# Shaping a minibinder for a nuclear transport factor 2 family protein

A phenylalanine stands out at this site, where a helix lies alongside a β-strand. The target is a nuclear transport factor 2 family protein from Alphaproteobacteria, possibly one domain of it, and the binder has 94 residues. All structures and outcomes here come from modelling: plausible, but unconfirmed by experiment.

Target sequence: MSASTSDPRFAAVIEVLQLYFDGLHRSDTSILRQVFHPKALYATATDGTLLELDMERYFPIVDKRPSPASRGEGLAEKIVSIEFAGPVTALAKVQCAIGEKAFTDLLSLVFVDGRWQVIAKVFHYDIQPSN

Starting binder: DYYGGLAPAADGRYLMALRLVSRYVHLFPRRDRGRRVRLPPPELTREVEDAIKDFLRENHGVDPDDVEIEDDAEVLDIRGRLWLAFRLRIRDRR

Predicted structure:
Amino acid sequence: MSASTSDPRFAAVIEVLQLYFDGLHRSDTSILRQVFHPKALYATATDGTLLELDMERYFPIVDKRPSPASRGEGLAEKIVSIEFAGPVTALAKVQCAIGEKAFTDLLSLVFVDGRWQVIAKVFHYDIQPSN
Amino acid sequence: DYYGGLAPAADGRYLMALRLVSRYVHLFPRRDRGRRVRLPPPELTREVEDAIKDFLRENHGVDPDDVEIEDDAEVLDIRGRLWLAFRLRIRDRR
């Protein structure tokens, strides 16, 4: 009876998105490894040129930067929508802010190995004005 | 911090979850975890409903007057954070 008002996949995807936000806020790749599939794609063309990374190249970037939490930044996270394509595929649109950057992420998720995992992070960011 | 995803469900309804921030947590104690509750509690009816409708207007362009929030919900504990999960209907009057 746990899903009479909600889809079990809905709560399970929200759990992964919670970990995603926490991992970014704390710059903690031990958390992000619970979120991202090892073969996941990281991609953006925000500056007009494609930047595409695998997890081996993305995670060191996260490890090297001071975390938003260490800078005293507040949480500015939003799940805009979650869409399912059958029982094992989802797309989540989420937003967060890190420093002056406001991110909109399109996260493709798959259910494999008994859990939901992000298989692609494709995103755009805008620079927030100082004032 | 009232952020929850909106997902289509069968028969024209939607699933939504609202993150229960500290000012609402005391109204949904941990004993309600995984339980159905009536929505919203009388003392929070307007404020919670307004938060849901504001989210839908701002993020999905939905007219608040077209939103019907179903009166039962589930309190989810997801890794120690509480969410209010519920269903709603969005009427198309044009």
């Amino acid at each position: 009876m746990s899903a009479s008002t909600s889809d079990p996949r809905f709560a399970a995807v929200i759990e992964v998105l919670q970990l995603y936000f926490d991992g970014l806020h704390r710059s903690d790749t031990s958390i992000l490894r619970q979120v991202f599939h090892p073969k996941a794609l990281y991609a953006t063309a925000t500056d007009g040129t494609l930047l595409e990374l695998d997890m081996e190249r993305y995670f060191p970037i996260v490890d090297k930067r001071p975390s938003p939490a260490s800078r005293g930044e507040g949480l500015a996270e939003k799940i805009v929508s979650i869409e399912f394509a059958g029982p094992v595929t989802a797309l989540a649109k989420v937003q967060c802010a890190i420093g002056e950057k406001a991110f909109t992420d399109l996260l493709s998720l798959v259910f494999v190995d008994g859990r939901w995992q992000v298989i692609a992070k494709v995103f755009h960011y805008d620079i927030q004005p100082s004032n | 911090d009232y952020y929850g995803g909106l997902a289509p469900a069968a028969d024209g309804r939607y699933l939504m979850a609202l993150r229960l921030v500290s000012r609402y947590v005391h109204l949904f104690p941990r004993r309600d975890r995984g339980r159905r509750v009536r929505l919203p509690p009388p003392e929070l009816t307007r404020e919670v409903e307004d938060a849901i409708k504001d989210f839908l207007r701002e993020n999905h362009g939905v007219d608040p007057d077209d939103v019907e929030i179903e009166d039962d919900a589930e309190v989810l504990d997801i890794r120690g954070r509480l969410w209010l999960a519920f269903r709603l209907r969005i009427r198309d009057r044009r």

In the starting model, the binder's first strand pairs with the target's strand at I82, while binder A7, L15 and A17 surround the phenylalanine, F10. Each design is built on and compared with the current lead, initially this starting binder. Replacements always name binder residues.

## Design 1

What does R81L/W83N do in the binder's sixth strand?

Prediction: The pair is damaging. R81 forms a salt bridge with target D22, while W83 covers target I14 and hydrogen-bonds to Q18. Leucine makes no lasting contact and asparagine only grazes Q18. Lost charge pairing and lost nonpolar cover may both contribute.

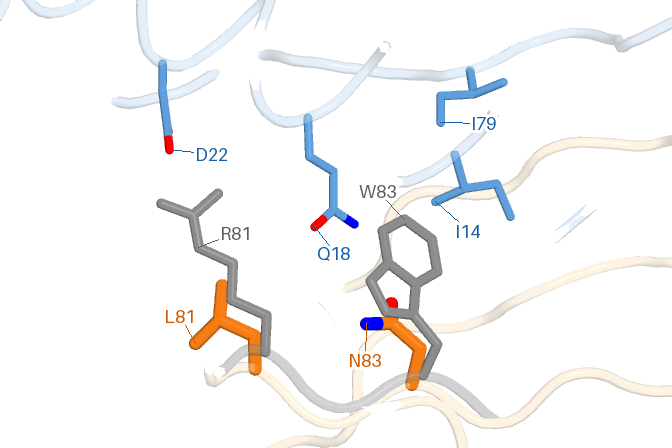
R81L/W83N near target I14, Q18 and D22, with old side chains gray, new ones orange and target residues blue. Here and below, any dashes link polar atoms that lie close in one sampled model; the description keeps to bonds found in a majority of the models.

## Design 2

How does A7N fare in the first strand?

Prediction: It is tolerated, with no clear change. Asparagine keeps alanine's contacts with target F10 and I82 and adds a hydrogen bond to the I82 backbone. That bond may only repay the cost of stripping water from the amide.

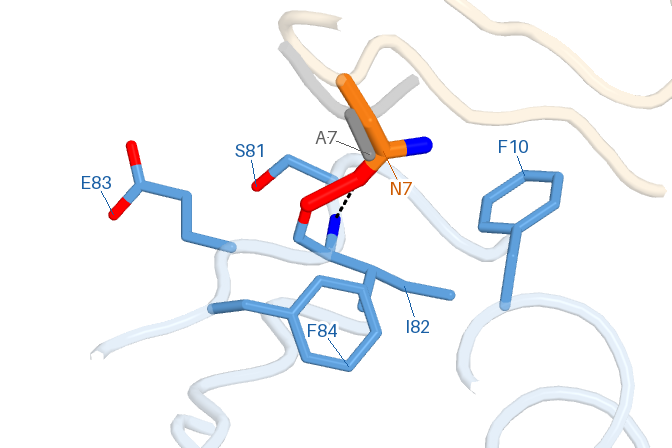
A7N beside target F10 and I82.

## Design 3

What follows from Y3I, in the N-terminal loop?

Prediction: The replacement is neutral. Tyrosine only brushes target E77, K78 and I79, whereas isoleucine rests against E77 and I79. The closer fit brings no evident benefit, so the current lead stays.

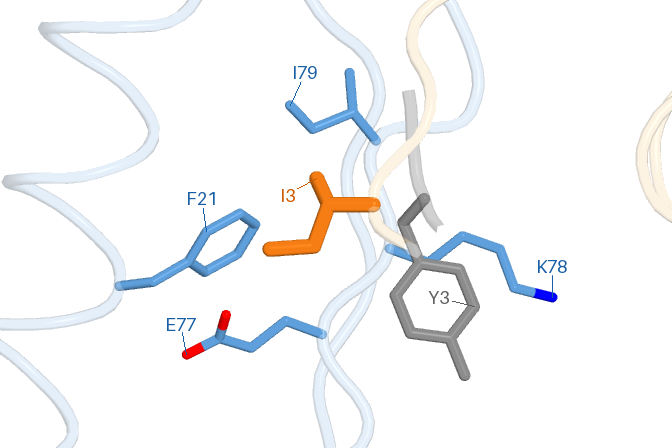
Y3I with target E77, K78 and I79.

## Design 4

How does the first strand respond to G5N/P8Q?

Prediction: Both together are tolerated. Asparagine leans on target F10 and I79, which glycine hardly reaches. Glutamine, like the proline before it, only skims target I82.

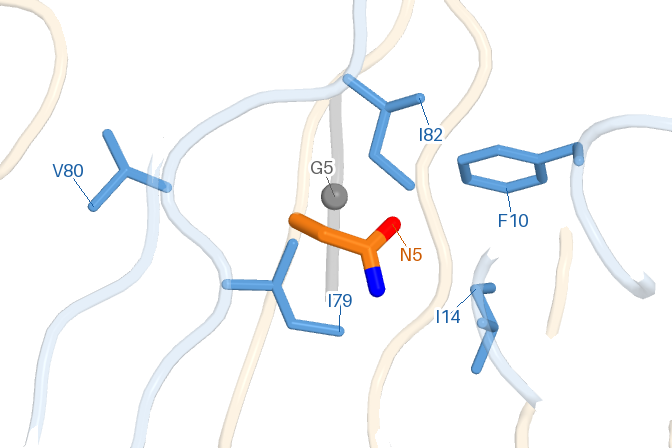
G5N near target F10, I79 and V80.

## Design 5

What comes of R36S/I78E, in the third and fifth strands?

Prediction: This combination is damaging. Serine drops R36's hydrogen bond to target S4. Binder I78 lies along target A11, I14 and E15, with its backbone bonded to Q18; glutamate keeps only the E15 contact, bringing like charges together. Binder R79 also loses its salt bridge to E15. Repulsion and lost packing are plausible causes, though neither replacement is isolated.

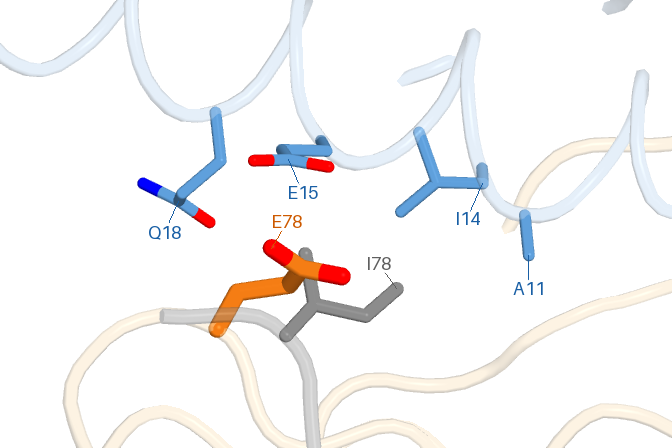
I78E facing target A11, I14, E15 and Q18.

## Design 6

What is the effect of R79Y/R81Y, in a loop and the adjoining sixth strand?

Prediction: The double replacement is damaging. Y79 still touches target E15 and L19, and Y81 contacts Q18 and hydrogen-bonds to D22, but both arginines' salt bridges disappear. Binder I78 and W83 also lose their hydrogen bonds to target Q18. Neutral rings seem a poorer match for this acidic helix face.

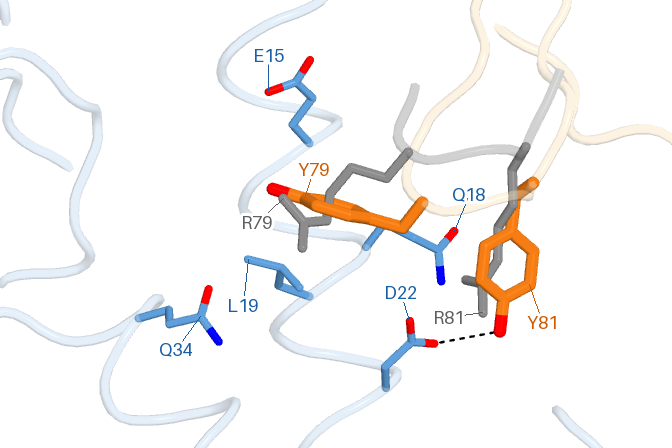
R79Y/R81Y along target E15, Q18, L19 and D22.

## Design 7

What does G5N do alone?

Prediction: It leaves the design about level. Asparagine again fills in against target F10 and I79, now with a backbone hydrogen bond to I79. There appears to be room for a side chain, but no need for one.

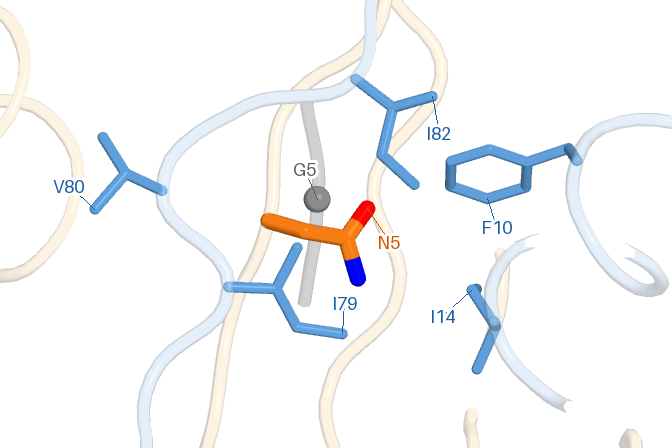
G5N beside target F10 and I79.

## Design 8

How does Y3N/F55Y, in the N-terminal loop and second helix, turn out?

Prediction: It is severely damaging, and the binder shifts on the target. Asparagine loses tyrosine's faint contacts. F55 lies against target K78 and V80, but Y55 retains only V80. The added hydroxyl may fit poorly there, although the paired replacements and the movement leave the cause uncertain.

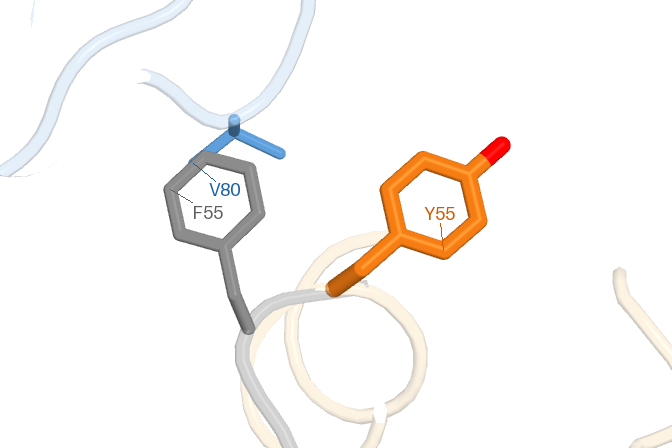
F55Y near target V80, with the old binder laid onto the new pose.

## Design 9

What happens with Y3Q/R81N?

Prediction: The pair is tolerated. Glutamine hydrogen-bonds to the side chain and backbone of target E77, firming up a faint contact. Asparagine gives up the salt bridge with target D22 but hydrogen-bonds to Q18. That bridge therefore looks dispensable, at least when other polar contacts form.

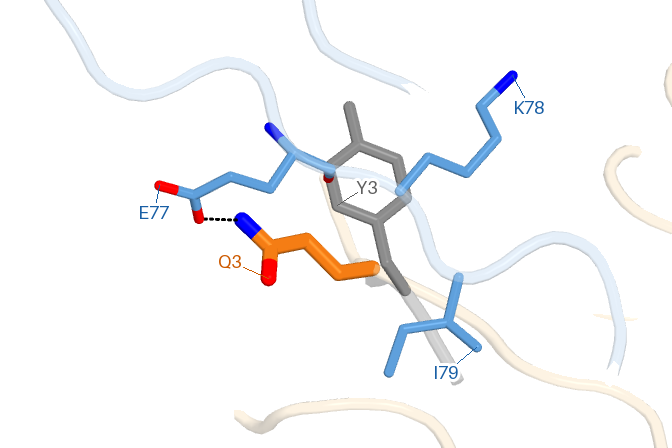
Y3Q with target E77, K78 and I79.

## Design 10

Where does L15E/R81F, in the second and sixth strands, leave the design?

Prediction: The change is damaging. Leucine touches target D7 and F10; glutamate keeps F10 and hydrogen-bonds to S6 and the D7 backbone. Phenylalanine loses the salt bridge to target D22 and scarcely meets Q18. Either a charge beside F10 or the lost polar contact could be responsible.

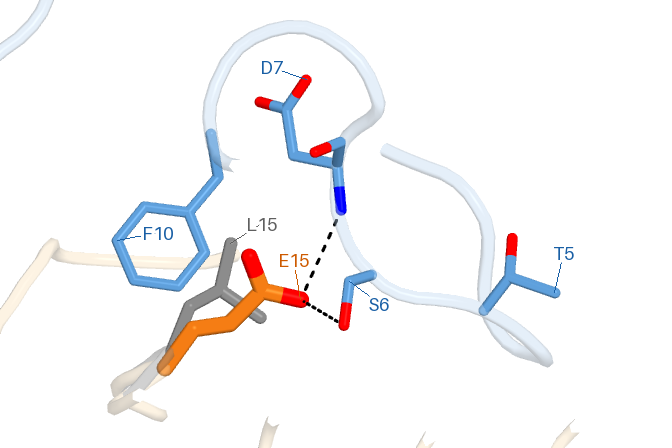
L15E among target S6, D7 and F10.

## Design 11

How does R36Q fare in the third strand?

Prediction: It makes little difference. The hydrogen bond to target S4 goes, and glutamine merely grazes target M1. This suggests that the bond matters little, and points toward I78E as the likelier problem in design 5.

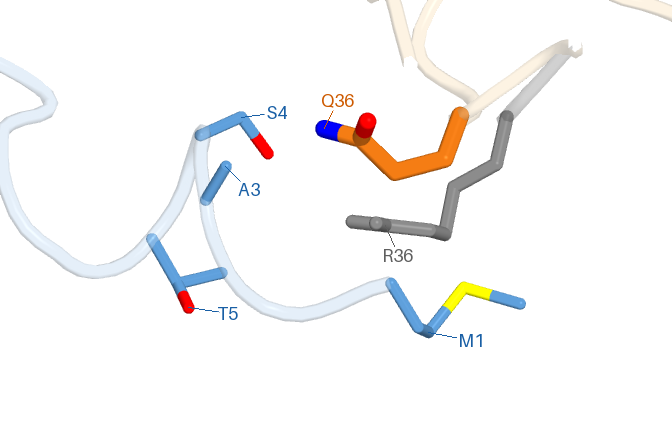
R36Q near target M1 and S4.

## Design 12

What does V21P/L88I, in a loop and the sixth strand, bring?

Prediction: The pair is advantageous and becomes the current lead. Neither position holds a contact with the target, before or after. Binder G4 gains a backbone hydrogen bond to target I79, but so it does in damaging designs 5 and 6, so the contacts do not explain the gain. Proline may stiffen the loop, and isoleucine generally suits strands.

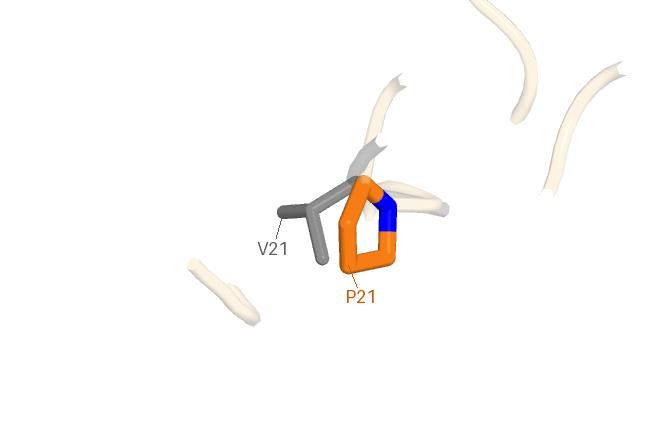
V21P, with no target residue close enough to draw.

## Design 13

With V21P/L88I carried forward, what does D72E do in the fifth strand?

Prediction: It is neutral. The side chain lengthens and keeps its charge, and neither version engages the target.

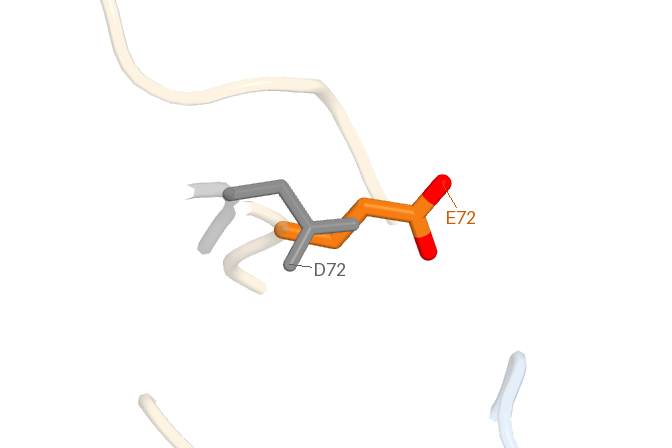
D72E, with no target residue near enough to show.

## Design 14

What is the result of L15M?

Prediction: Methionine is tolerated, without a gain. It preserves leucine's contact with target F10 and also reaches D7. A flexible nonpolar chain apparently serves the aromatic ring about equally well.

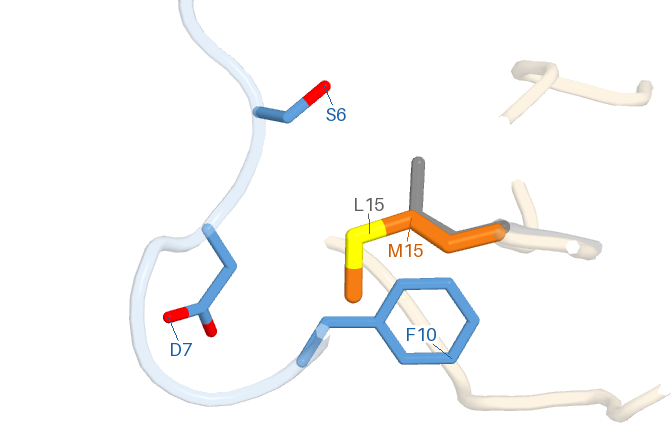
L15M beside target D7 and F10.

## Design 15

How does the first strand take L6Y?

Prediction: The design is essentially unmoved. The backbone hydrogen bond to target I82 persists, and the ring adds contact with target S81. This position probably contributes mainly through its backbone.

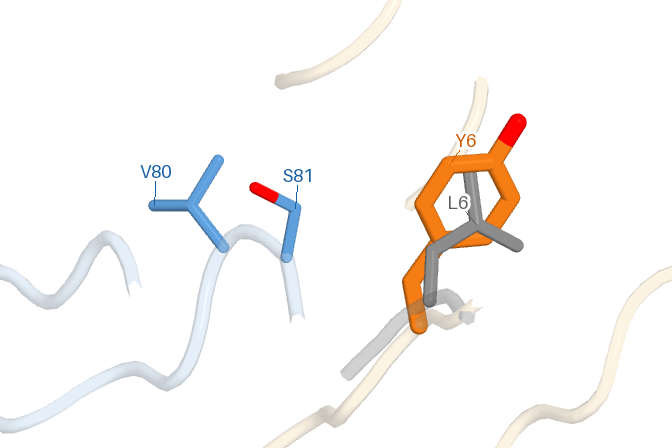
L6Y near target V80 and S81.

## Design 16

What does Y3I do on the current lead?

Prediction: Here it is advantageous and is kept. Tyrosine touches target E77, while isoleucine contacts both E77 and K78, perhaps nestling against their carbon chains. Binder L76 also meets target A11, as it does in neutral designs 14 and 15. Since Y3I is neutral in design 3, its benefit seems to depend on the V21P/L88I background.

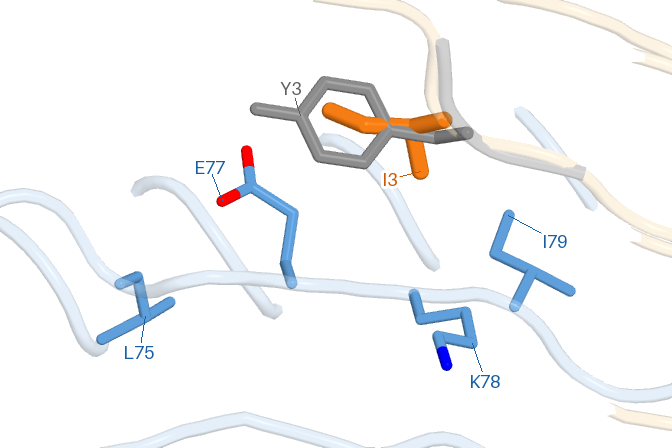
Y3I against target E77 and K78.

## What this target wants

The best design overall carries Y3I/V21P/L88I. It is predicted to be far better than the start, and its interface is modelled with confidence.

Final binder: DYIGGLAPAADGRYLMALRLPSRYVHLFPRRDRGRRVRLPPPELTREVEDAIKDFLRENHGVDPDDVEIEDDAEVLDIRGRLWLAFRIRIRDRR

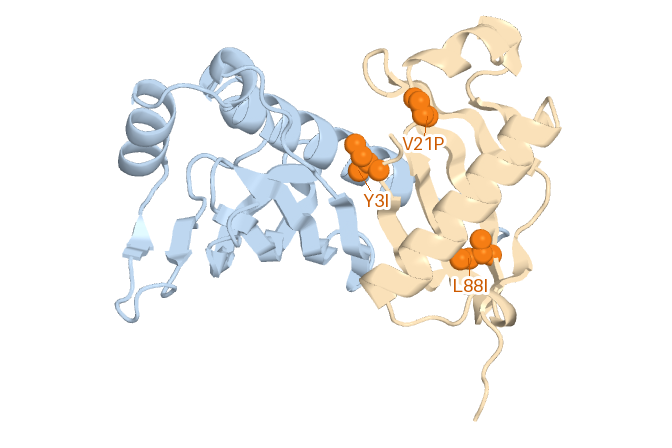
The final complex, with the target pale blue, the binder pale orange and side chains that differ from the start as orange spheres.

The predictions favor backbone pairing of binder G4, G5 and L6 with target I79 and I82, supported by I3 beside target E77 and K78. Target F10 suits uncharged neighbours: small residues at binder positions 7 and 17, and leucine or methionine at 15. Binder F55 covers target K78 and V80, with N59 and H60 supplying hydrogen bonds.

Along the target helix, the predictions favor binder I78 and W83 over I14, R79 opposite E15, and a polar residue at binder position 81 that can engage Q18 or D22. Away from the interface, P21 and I88 are worth keeping together.

The modelled setbacks all involve paired replacements, so the warnings are tentative. Avoid acids at binder positions 15 and 78, shrinking W83, removing both helix-facing arginines, making position 81 nonpolar, and especially Y3N/F55Y. Extra contacts alone often bring no predicted gain.